The target, a phasin protein from Gemmobacter aquatilis: MTVSYLRLVTVDGVRIGPDYSELDLFAQEQARASARFHREEAAHERRFWFNMRAALPHCAEADLMLASVEYGVAMHLRAAELFDRIHKADQFTKEVCEQKANLSEKAAQAFTQAGDLMMQIAPRVA

The starting binder, a 114-residue nanobody: QVQLVESGGGLVQAGGSLRLSCAASGSTSRIYRMGWYRQAPGKQRELVAAISRFGYIDYADSVKGRFTLSRDNAKNTVYLQMNSLKPEDTAVYYCNVRSTRSYWGQGTQVTVSS

Here is the predicted structure of the unmutated complex.
């Protein structure tokens, strides 16, 4: 189901908001979904790693692990901010997609580093 | 190098149940997270549920109370029990495993008819 978002903002009976085409409304919907995805990933990663931290001893490696996690979270949040700025279809550029991909890769690397640190300090004996 | 084998998808009526499984093999000693993502047509891939090395399970809000993730450590396998399925749950479900890198399954289709 496609939901059309046409918002008219008026002051004293005069329309002051931008007129959005159907293509612009679709771009807004896609951008909103992308920003939500990144924010939800950031929230999941933060919850997940805080719970992992609680199972680990107090040590410098655990602090470094969480620092890496916060960096990865920040990269996801910056990606969400890229999409927050999109209101028209011509703003949904190849450059935005490339920046999102770069930030996502940095986040993935940060969570991989956090995993490596966790494995150094949490000998799991099944 | 981790290999993933997914199973359990299919067509089911709304209100029904399905059980997905994902077995990891190969270099499994460094796995610290196993779980499921899903992607519906025209939507971003979203987390469904993930389990940590220490047994912590995180669920997406949209599936809490209806889906249960579990793990068999001896088999390096996770199961997603999906109850009270809704048409909105229709998606390709991807197993995701994190170790030295992130590994993804090929995806399995779940279709919930009204």
């Amino acid at each position: 189901m496609t939901v059309s978002y046409l918002r008219l903002v008026t002051v004293d009976g005069v329309r002051i908001g931008p007129d959005y085409s159907e293509l612009d409304l679709f771009a807004q919907e896609q951008a909103r979904a992308s920003a939500r995805f990144h924010r939800e990933e950031a929230a999941h990663e933060r919850r997940f790693w805080f719970n992992m931290r609680a199972a680990l001893p107090h040590c410098a490696e655990a602090d470094l692990m969480l620092a890496s996690v916060e960096y990865g979270v920040a990269m996801h949040l910056r990606a969400a901010e890229l999409f927050d700025r999109i209101h028209k279809a011509d703003q949904f550029t190849k450059e935005v997609c490339e920046q999102k991909a770069n930030l996502s890769e940095k986040a993935a690397q940060a969570f991989t580093q956090a995993g490596d640190l966790m494995m150094q300090i949490a000998p799991r004996v099944a | 190098q981790v290999q993933l084998v997914e199973s359990g998808g299919g067509l089911v009526q709304a209100g029904g149940s399905l059980r997905l499984s994902c077995a990891a093999s190969g270099s499994t000693s460094r796995i610290y997270r196993m779980g499921w993502y899903r992607q519906a047509p025209g939507k971003q891939r979203e987390l469904v549920a993930a389990i940590s090395r220490f047994g912590y399970i995180d669920y997406a809000d949209s599936v809490k109370g209806r889906f249960t993730l579990s793990r068999d450590n001896a088999k390096n396998t996770v199961y997603l029990q999906m109850n009270s399925l809704k048409p909105e749950d229709t998606a390709v479900y991807y197993c995701n495993v994190r170790s030295t890198r992130s590994y993804w399954g090929q995806g399995t289709q779940v279709t919930v008819s009204s």

The site is largely helical, with a greasy patch (target F48, W49, M52 and M118) beside a polar stretch (target E41, H44, E45 and R47). Numbering runs sequentially along each chain, without an antibody scheme. All structures and binding changes here are computed, not measured. Each candidate is built on the incumbent, the best design so far.

## Candidate 1: Glycines and a tryptophan

Problem: Should we prioritize R30->G, R53->W and F54->G?

Solution: No, predicted binding falls sharply. Binder W53 keeps the old arginine's contact with target M118 and adds M52, but G54 gives up the phenylalanine's packing on target M52, A55 and L56. Losing that ring is a plausible cause, though the swaps are not separated.

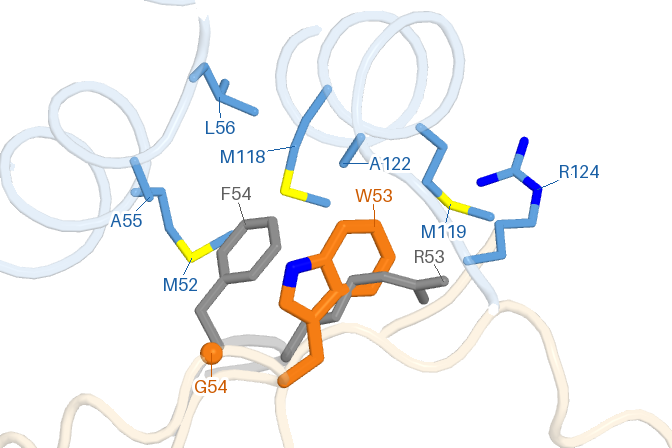
R53->W and F54->G, with old side chains gray, new ones orange, and target residues including M52, L56 and M118 blue. Throughout, dashed lines are the polar contacts of just the one model drawn; the text follows the consensus of the predictions, so the two can differ.

## Candidate 2: Positions 32, 51 and 56

Problem: With Y32->D, I51->V and Y56->W, would the complex be more or less stable?

Solution: Much less stable, in a prediction that cannot place the binder reliably. Binder Y32 ordinarily lies against target F48, W49, M52, G115 and M118, an unwelcoming setting for a charge. Binder I51 and Y56 both border target F48, so their replacements may also contribute.

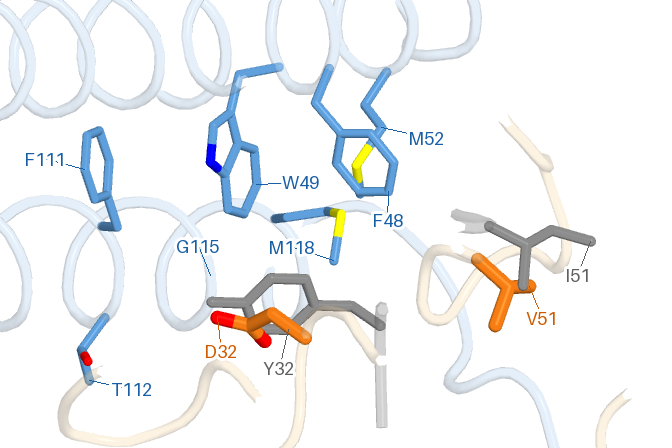
Y32->D and I51->V, with target F48, W49, M52 and M118.

## Candidate 3: Smaller side chains

Problem: Do R30->V, I51->S and R53->S cost us any binding?

Solution: Yes, the computed loss is large. Binder S53 only grazes target M118, where arginine packed, and the nanobody shifts, taking its Y32 off target M52. New packing elsewhere apparently fails to compensate.

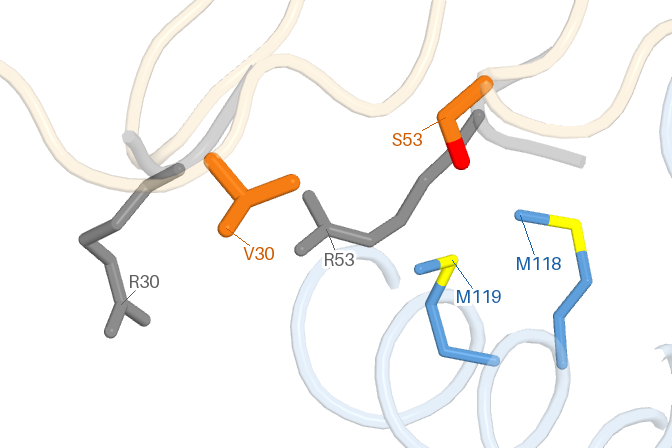
R53->S and R30->V near target M118 and M119, with the old binder overlaid on the new pose.

## Candidate 4: Isoleucine at 52

Problem: Would S52->I bind more weakly than the incumbent, or more strongly?

Solution: Far more weakly, the prediction says, and no dependable arrangement emerges. The binder's small serine sits directly against target F48, so there may be no room for a bulkier, branched side chain.

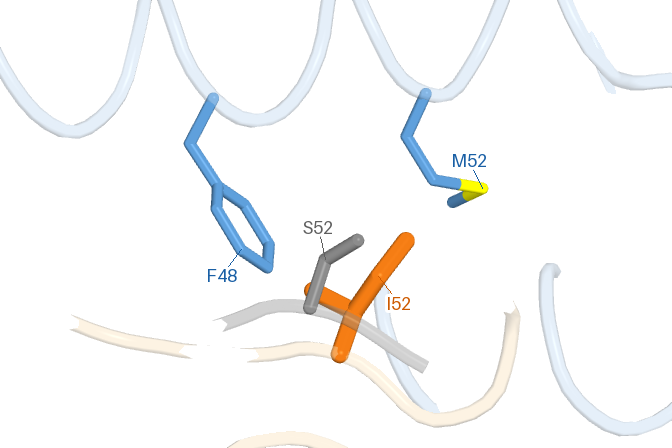
S52->I beside target F48 and M52.

## Candidate 5: Positions 32, 33 and 52

Problem: Does a binder with Y32->Q, R33->Y and S52->K deserve priority?

Solution: No, expected binding drops steeply, and the binder's placement is uncertain. All three original residues touch target F48. Glutamine removes a ring from that neighborhood and lysine puts a long, charged chain in a serine's place, but no swap can be blamed individually.

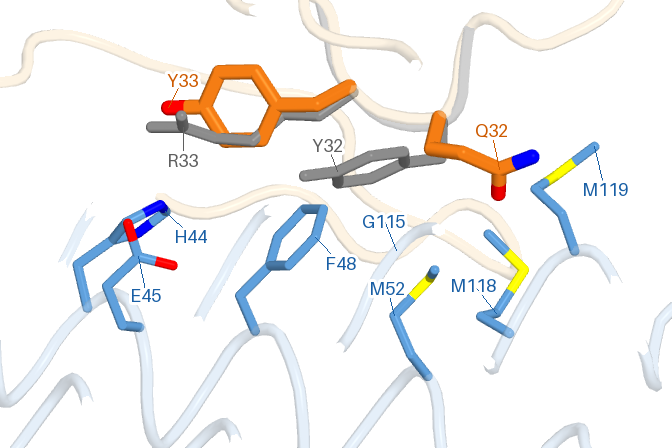
Y32->Q and R33->Y overlaid on the earlier pose, with target H44, E45, F48 and M118.

## Candidate 6: Tryptophan at 58

Problem: If D58->W goes in, is the complex more or less stable?

Solution: Far less stable, as modelled. Binder D58 forms a salt bridge with target R47 and a hydrogen bond with H44. Tryptophan rests against both and reaches target F48, but that packing seems a poor substitute for the polar bonds.

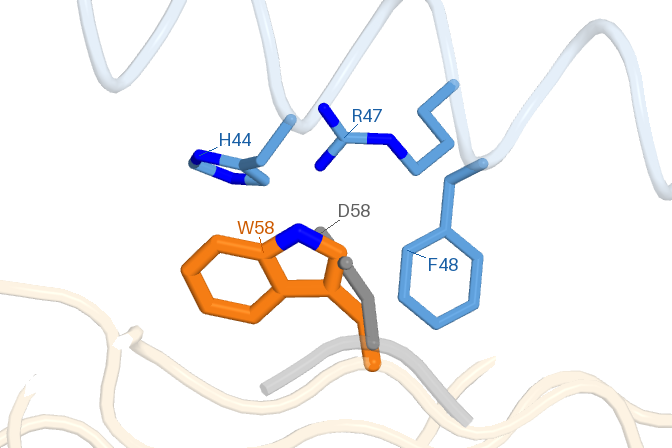
D58->W with target H44, R47 and F48.

## Candidate 7: Isoleucines for rings

Problem: Is there a binding cost to R30->Q, Y32->I and F54->I?

Solution: No, predicted binding roughly holds, and the incumbent stays. Binder I32 retains target W49, G115 and M118, while I54 keeps target M52 and trades A55 and L56 for M118 and A122. The nanobody resettles, bringing its A50 onto target F48. Both ring replacements are hydrophobic, which may help this combination find a comparable fit.

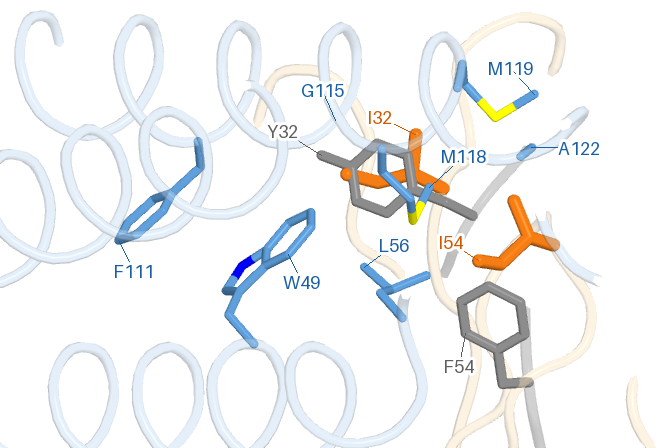
Y32->I and F54->I among target W49, L56, M118 and A122.

## Candidate 8: Methionine at 32

Problem: Would Y32->M make a weaker or stronger binder?

Solution: Much weaker, by prediction. Methionine keeps target W49, G115 and M118 and adds M119, but loses F48 and M52. Binder Q44 also leaves target F37. Being hydrophobic does not appear sufficient at this position.

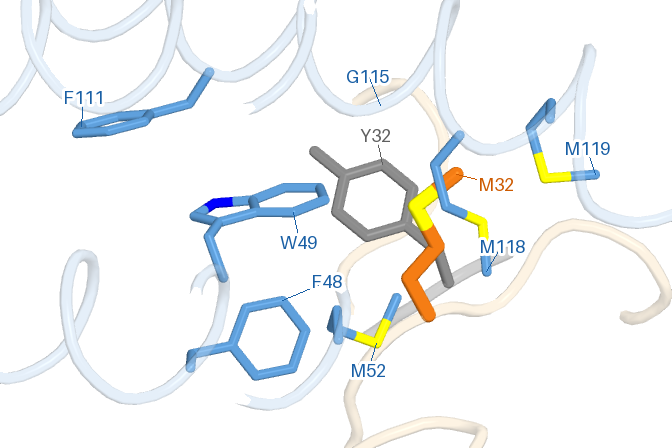
Y32->M with target F48, W49, M52, M118 and M119.

## Candidate 9: Positions 33, 54 and 56

Problem: Should R33->N, F54->S and Y56->F move up the queue?

Solution: No, computed binding falls a long way. Binder N33 lacks arginine's hydrogen bond to target H44, and S54 gives up target M52, A55 and L56 for M118. Binder F56 picks up target M52 and A55, but the changed pose pulls binder Y32 off target M52, G115 and M118. Poorer coverage of the greasy patch may explain the result.

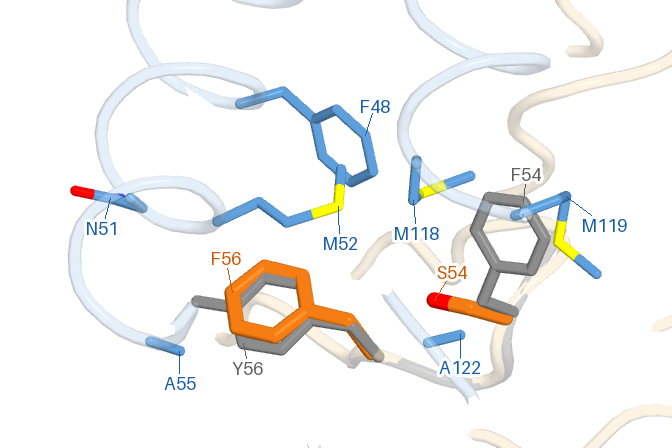
F54->S and Y56->F near target F48, M52 and M118, with the old binder overlaid on the new pose.

## Candidate 10: Serine at 32

Problem: Does Y32->S leave the complex more or less stable?

Solution: Less stable, the prediction indicates. Tyrosine's broad packing shrinks to glancing contact with target G115, M118 and M119. The contacts do not explain why serine costs less than methionine.

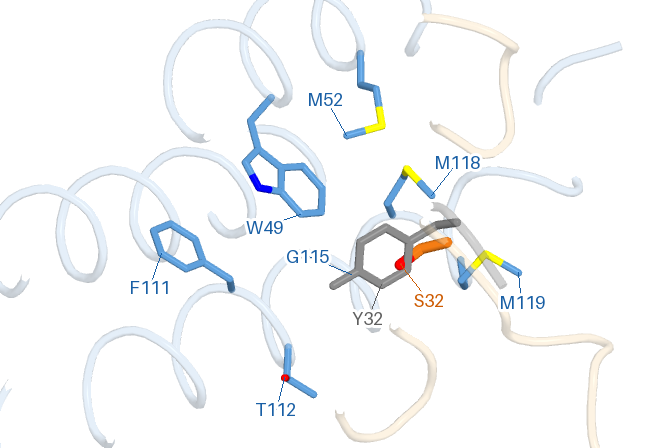
Y32->S with target W49, M52, G115 and M118.

## Candidate 11: Phenylalanine at 58

Problem: Does D58->F cost us anything?

Solution: Yes, a great deal of predicted binding. The ring lies against target H44 and R47 but cannot reproduce aspartate's hydrogen bond or salt bridge. Together with the tryptophan result, this suggests that polar pairing matters more here than added surface.

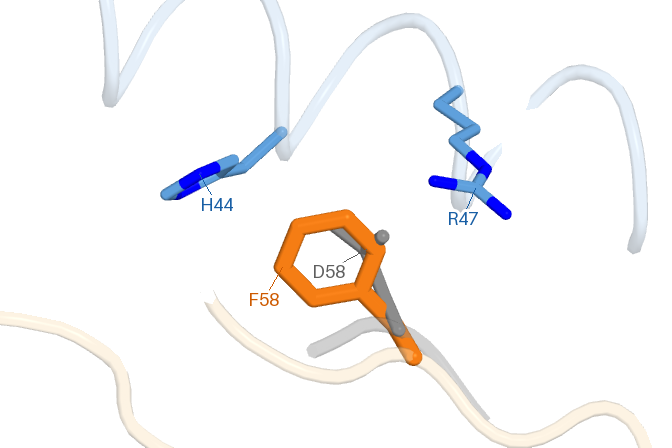
D58->F beside target H44 and R47.

## Candidate 12: Threonine at 51

Problem: Would I51->T weaken or strengthen binding?

Solution: It is predicted to weaken it severely, leaving no trustworthy pose. Binder I51 only brushes target F48, so direct contact explains little. Isoleucine here often faces a nanobody's core, and a smaller, more polar residue might unsettle the CDR2 loop.

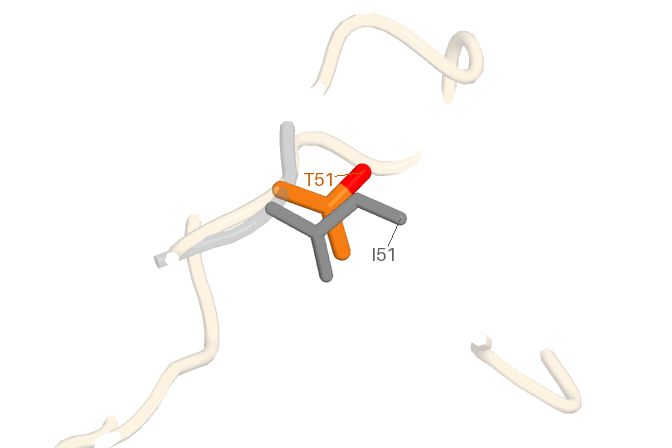
I51->T, with no target residue near enough to draw.

## Candidate 13: Tyrosine at 33

Problem: Should we prioritize R33->Y on its own?

Solution: Yes, predicted binding rises, and this becomes the incumbent. Arginine hydrogen-bonds to target H44 and lies against H44 and F48. Tyrosine instead bonds to target E45 and packs against F48 and W49. A ring tipped with a hydroxyl seems well suited to this boundary between aromatic and acidic residues.

The nanobody also shifts: its Y32 leaves target W49 and M52 and gains a hydrogen bond to target D116. This same swap appears in candidate 5, a reminder that companion swaps can hide a useful change.

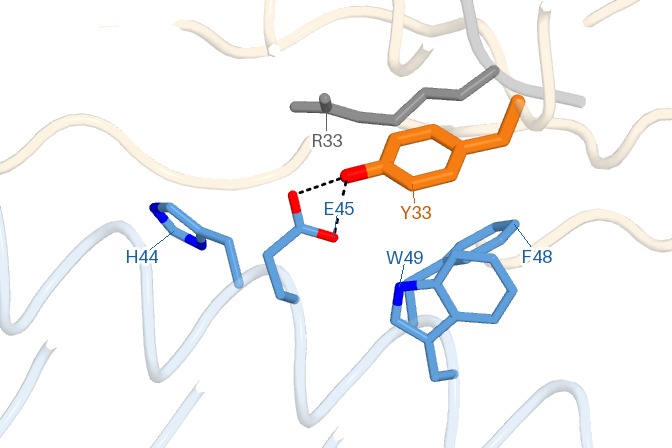
R33->Y with target H44, E45, F48 and W49.

## Candidate 14: Positions 53, 56 and 100

Problem: Would adding R53->Y, Y56->F and T100->R make the complex more or less stable?

Solution: More stable, as computed, so all three join Y33 in the incumbent. Binder position 53, now against target M119, keeps that contact, and position 56 keeps target F48, N51, M52 and A55.

The clearest change is in CDR3, where R100 trades threonine's backbone hydrogen bond with target T112 for a salt bridge to target E105 and packing on A108. Binder R101 also settles against that alanine. The new charge pair is a plausible source of the gain, but it is not tested alone.

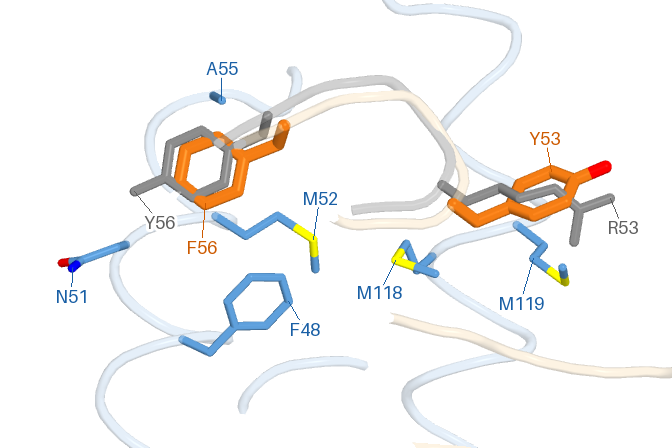
Y56->F and R53->Y with target F48, N51, M52, A55 and M119.

## Candidate 15: Positions 30, 56 and 98

Problem: Do we sacrifice binding with R30->N, F56->M and R98->I?

Solution: Yes, the expected loss is heavy, with no convincing placement of the binder. In the incumbent, R30 pairs with target D116 and R98 with target E45. Neutral replacements cannot form those salt bridges, and methionine removes a ring beside target F48. Any of these could matter.

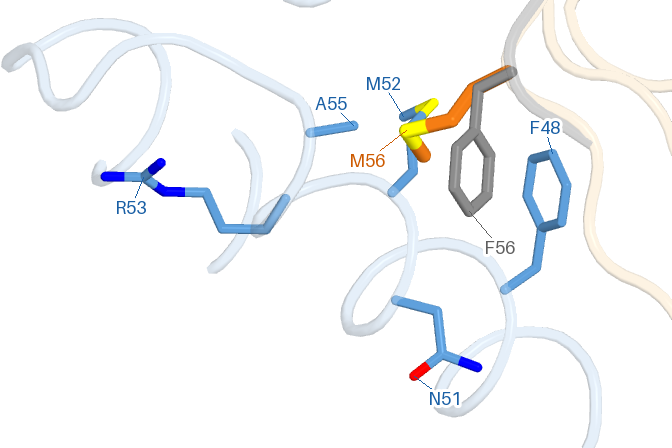
F56->M overlaid on the earlier pose, with target F48, N51, M52 and A55.

## Candidate 16: Positions 33, 54 and 100

Problem: Would Y33->V, F54->I and R100->W bind more weakly or more strongly than the incumbent?

Solution: Much more weakly, according to the prediction. Binder V33 keeps target F48 but loses E45 and W49, and W100 cannot form the salt bridge to target E105. Binder I54 preserves most of the ring's contacts, missing target L56, so the other swaps look like the stronger suspects.

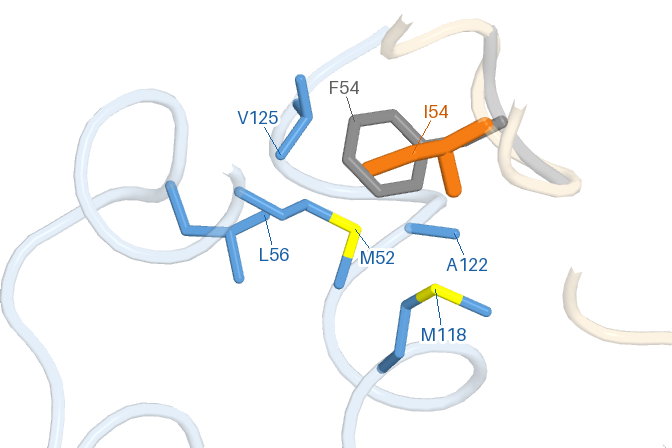
F54->I among target M52, L56, M118 and A122.

## Candidate 17: Positions 31, 59 and 102

Problem: Are I31->M, Y59->D and S102->A worth prioritizing?

Solution: No, modelled binding plunges and the pose becomes unreliable. Alanine lacks the hydroxyl that could support binder S102's hydrogen bond to target E41. Binder I31 and Y59 merely skim target M119 and R47, respectively, so any harm from replacing them may come through the nanobody's own shape.

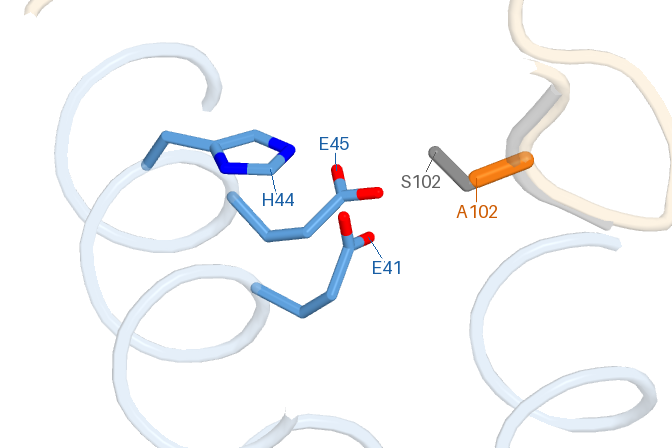
S102->A overlaid on the earlier pose, with target E41, H44 and E45.

## Candidate 18: Positions 32, 56 and 102

Problem: Is the complex more or less stable with Y32->E, F56->I and S102->W?

Solution: Far less stable, by prediction. Binder E32 keeps only target M118, losing the hydrogen bond to D116, and binder I56 keeps only target A55. Binder W102 finds target H44, E45 and F48, but in the shifted pose binder Y33 loses target E45 and W49. The new contacts seem to come at the expense of established ones.

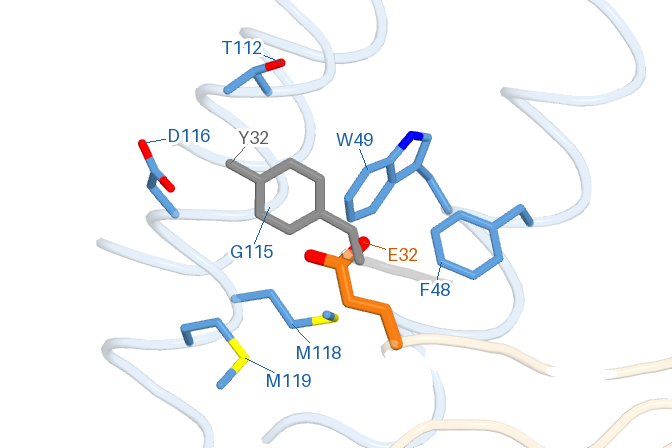
Y32->E with target T112, G115, D116, M118 and M119.

## Candidate 19: Positions 33, 100 and 101

Problem: Do Y33->R, R100->T and R101->G cost any binding?

Solution: Yes, the predicted cost is large. Binder R33 returns to target H44, giving up E45 and W49, while T100 and G101 abandon the salt bridges to target E105. The nanobody moves, and its R30 and Y32 lose their bonds to target D116. The acidic contacts probably matter, though the swaps' shares are unknown.

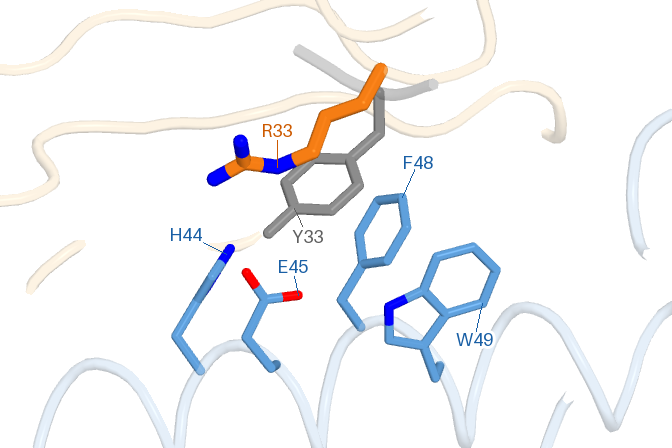
Y33->R with target H44, E45, F48 and W49.

## What this target wants

The best design is candidate 14, carrying R33->Y, R53->Y, Y56->F and T100->R. Its interface is confidently modelled, and it is predicted to bind far better than the start.

Its sequence: QVQLVESGGGLVQAGGSLRLSCAASGSTSRIYYMGWYRQAPGKQRELVAAISYFGFIDYADSVKGRFTLSRDNAKNTVYLQMNSLKPEDTAVYYCNVRSRRSYWGQGTQVTVSS

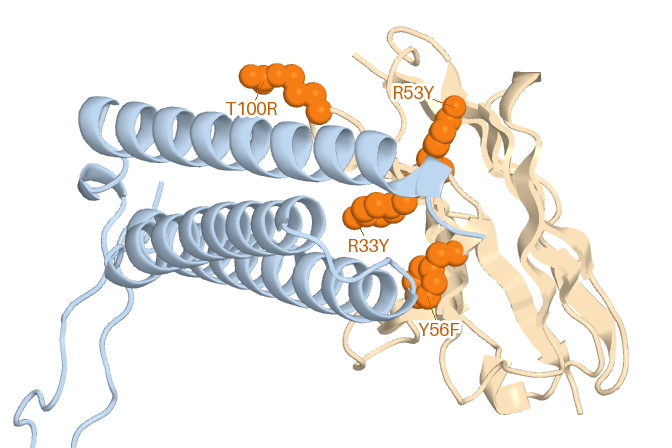
The final complex, with the target pale blue, the binder pale orange, and side chains that differ from the start as orange spheres.

The predictions favor hydrophobic side chains over the target's greasy patch, with polar partners around it. The clearest single gain is binder Y33, which covers target F48 and W49 while bonding to E45. Binder Y32 similarly links target M118 and M119 with D116, and binder F54 and F56 surround target M52. Isoleucines at binder 32 and 54 are tolerated in one combination, without a gain.

Around the edge, the favored design matches charges: binder D58 with target R47, R30 with target D116, R98 with target E45, and R100 and R101 with target E105. Of these, only D58 is tested by single swaps. Binder S102 and W104 add hydrogen bonds to target E41.

On the binder, the predictions argue against aromatic rings at 58, methionine or serine at 32, and extra bulk at 52. They also favor keeping I51, which hardly touches the target yet proves costly to replace.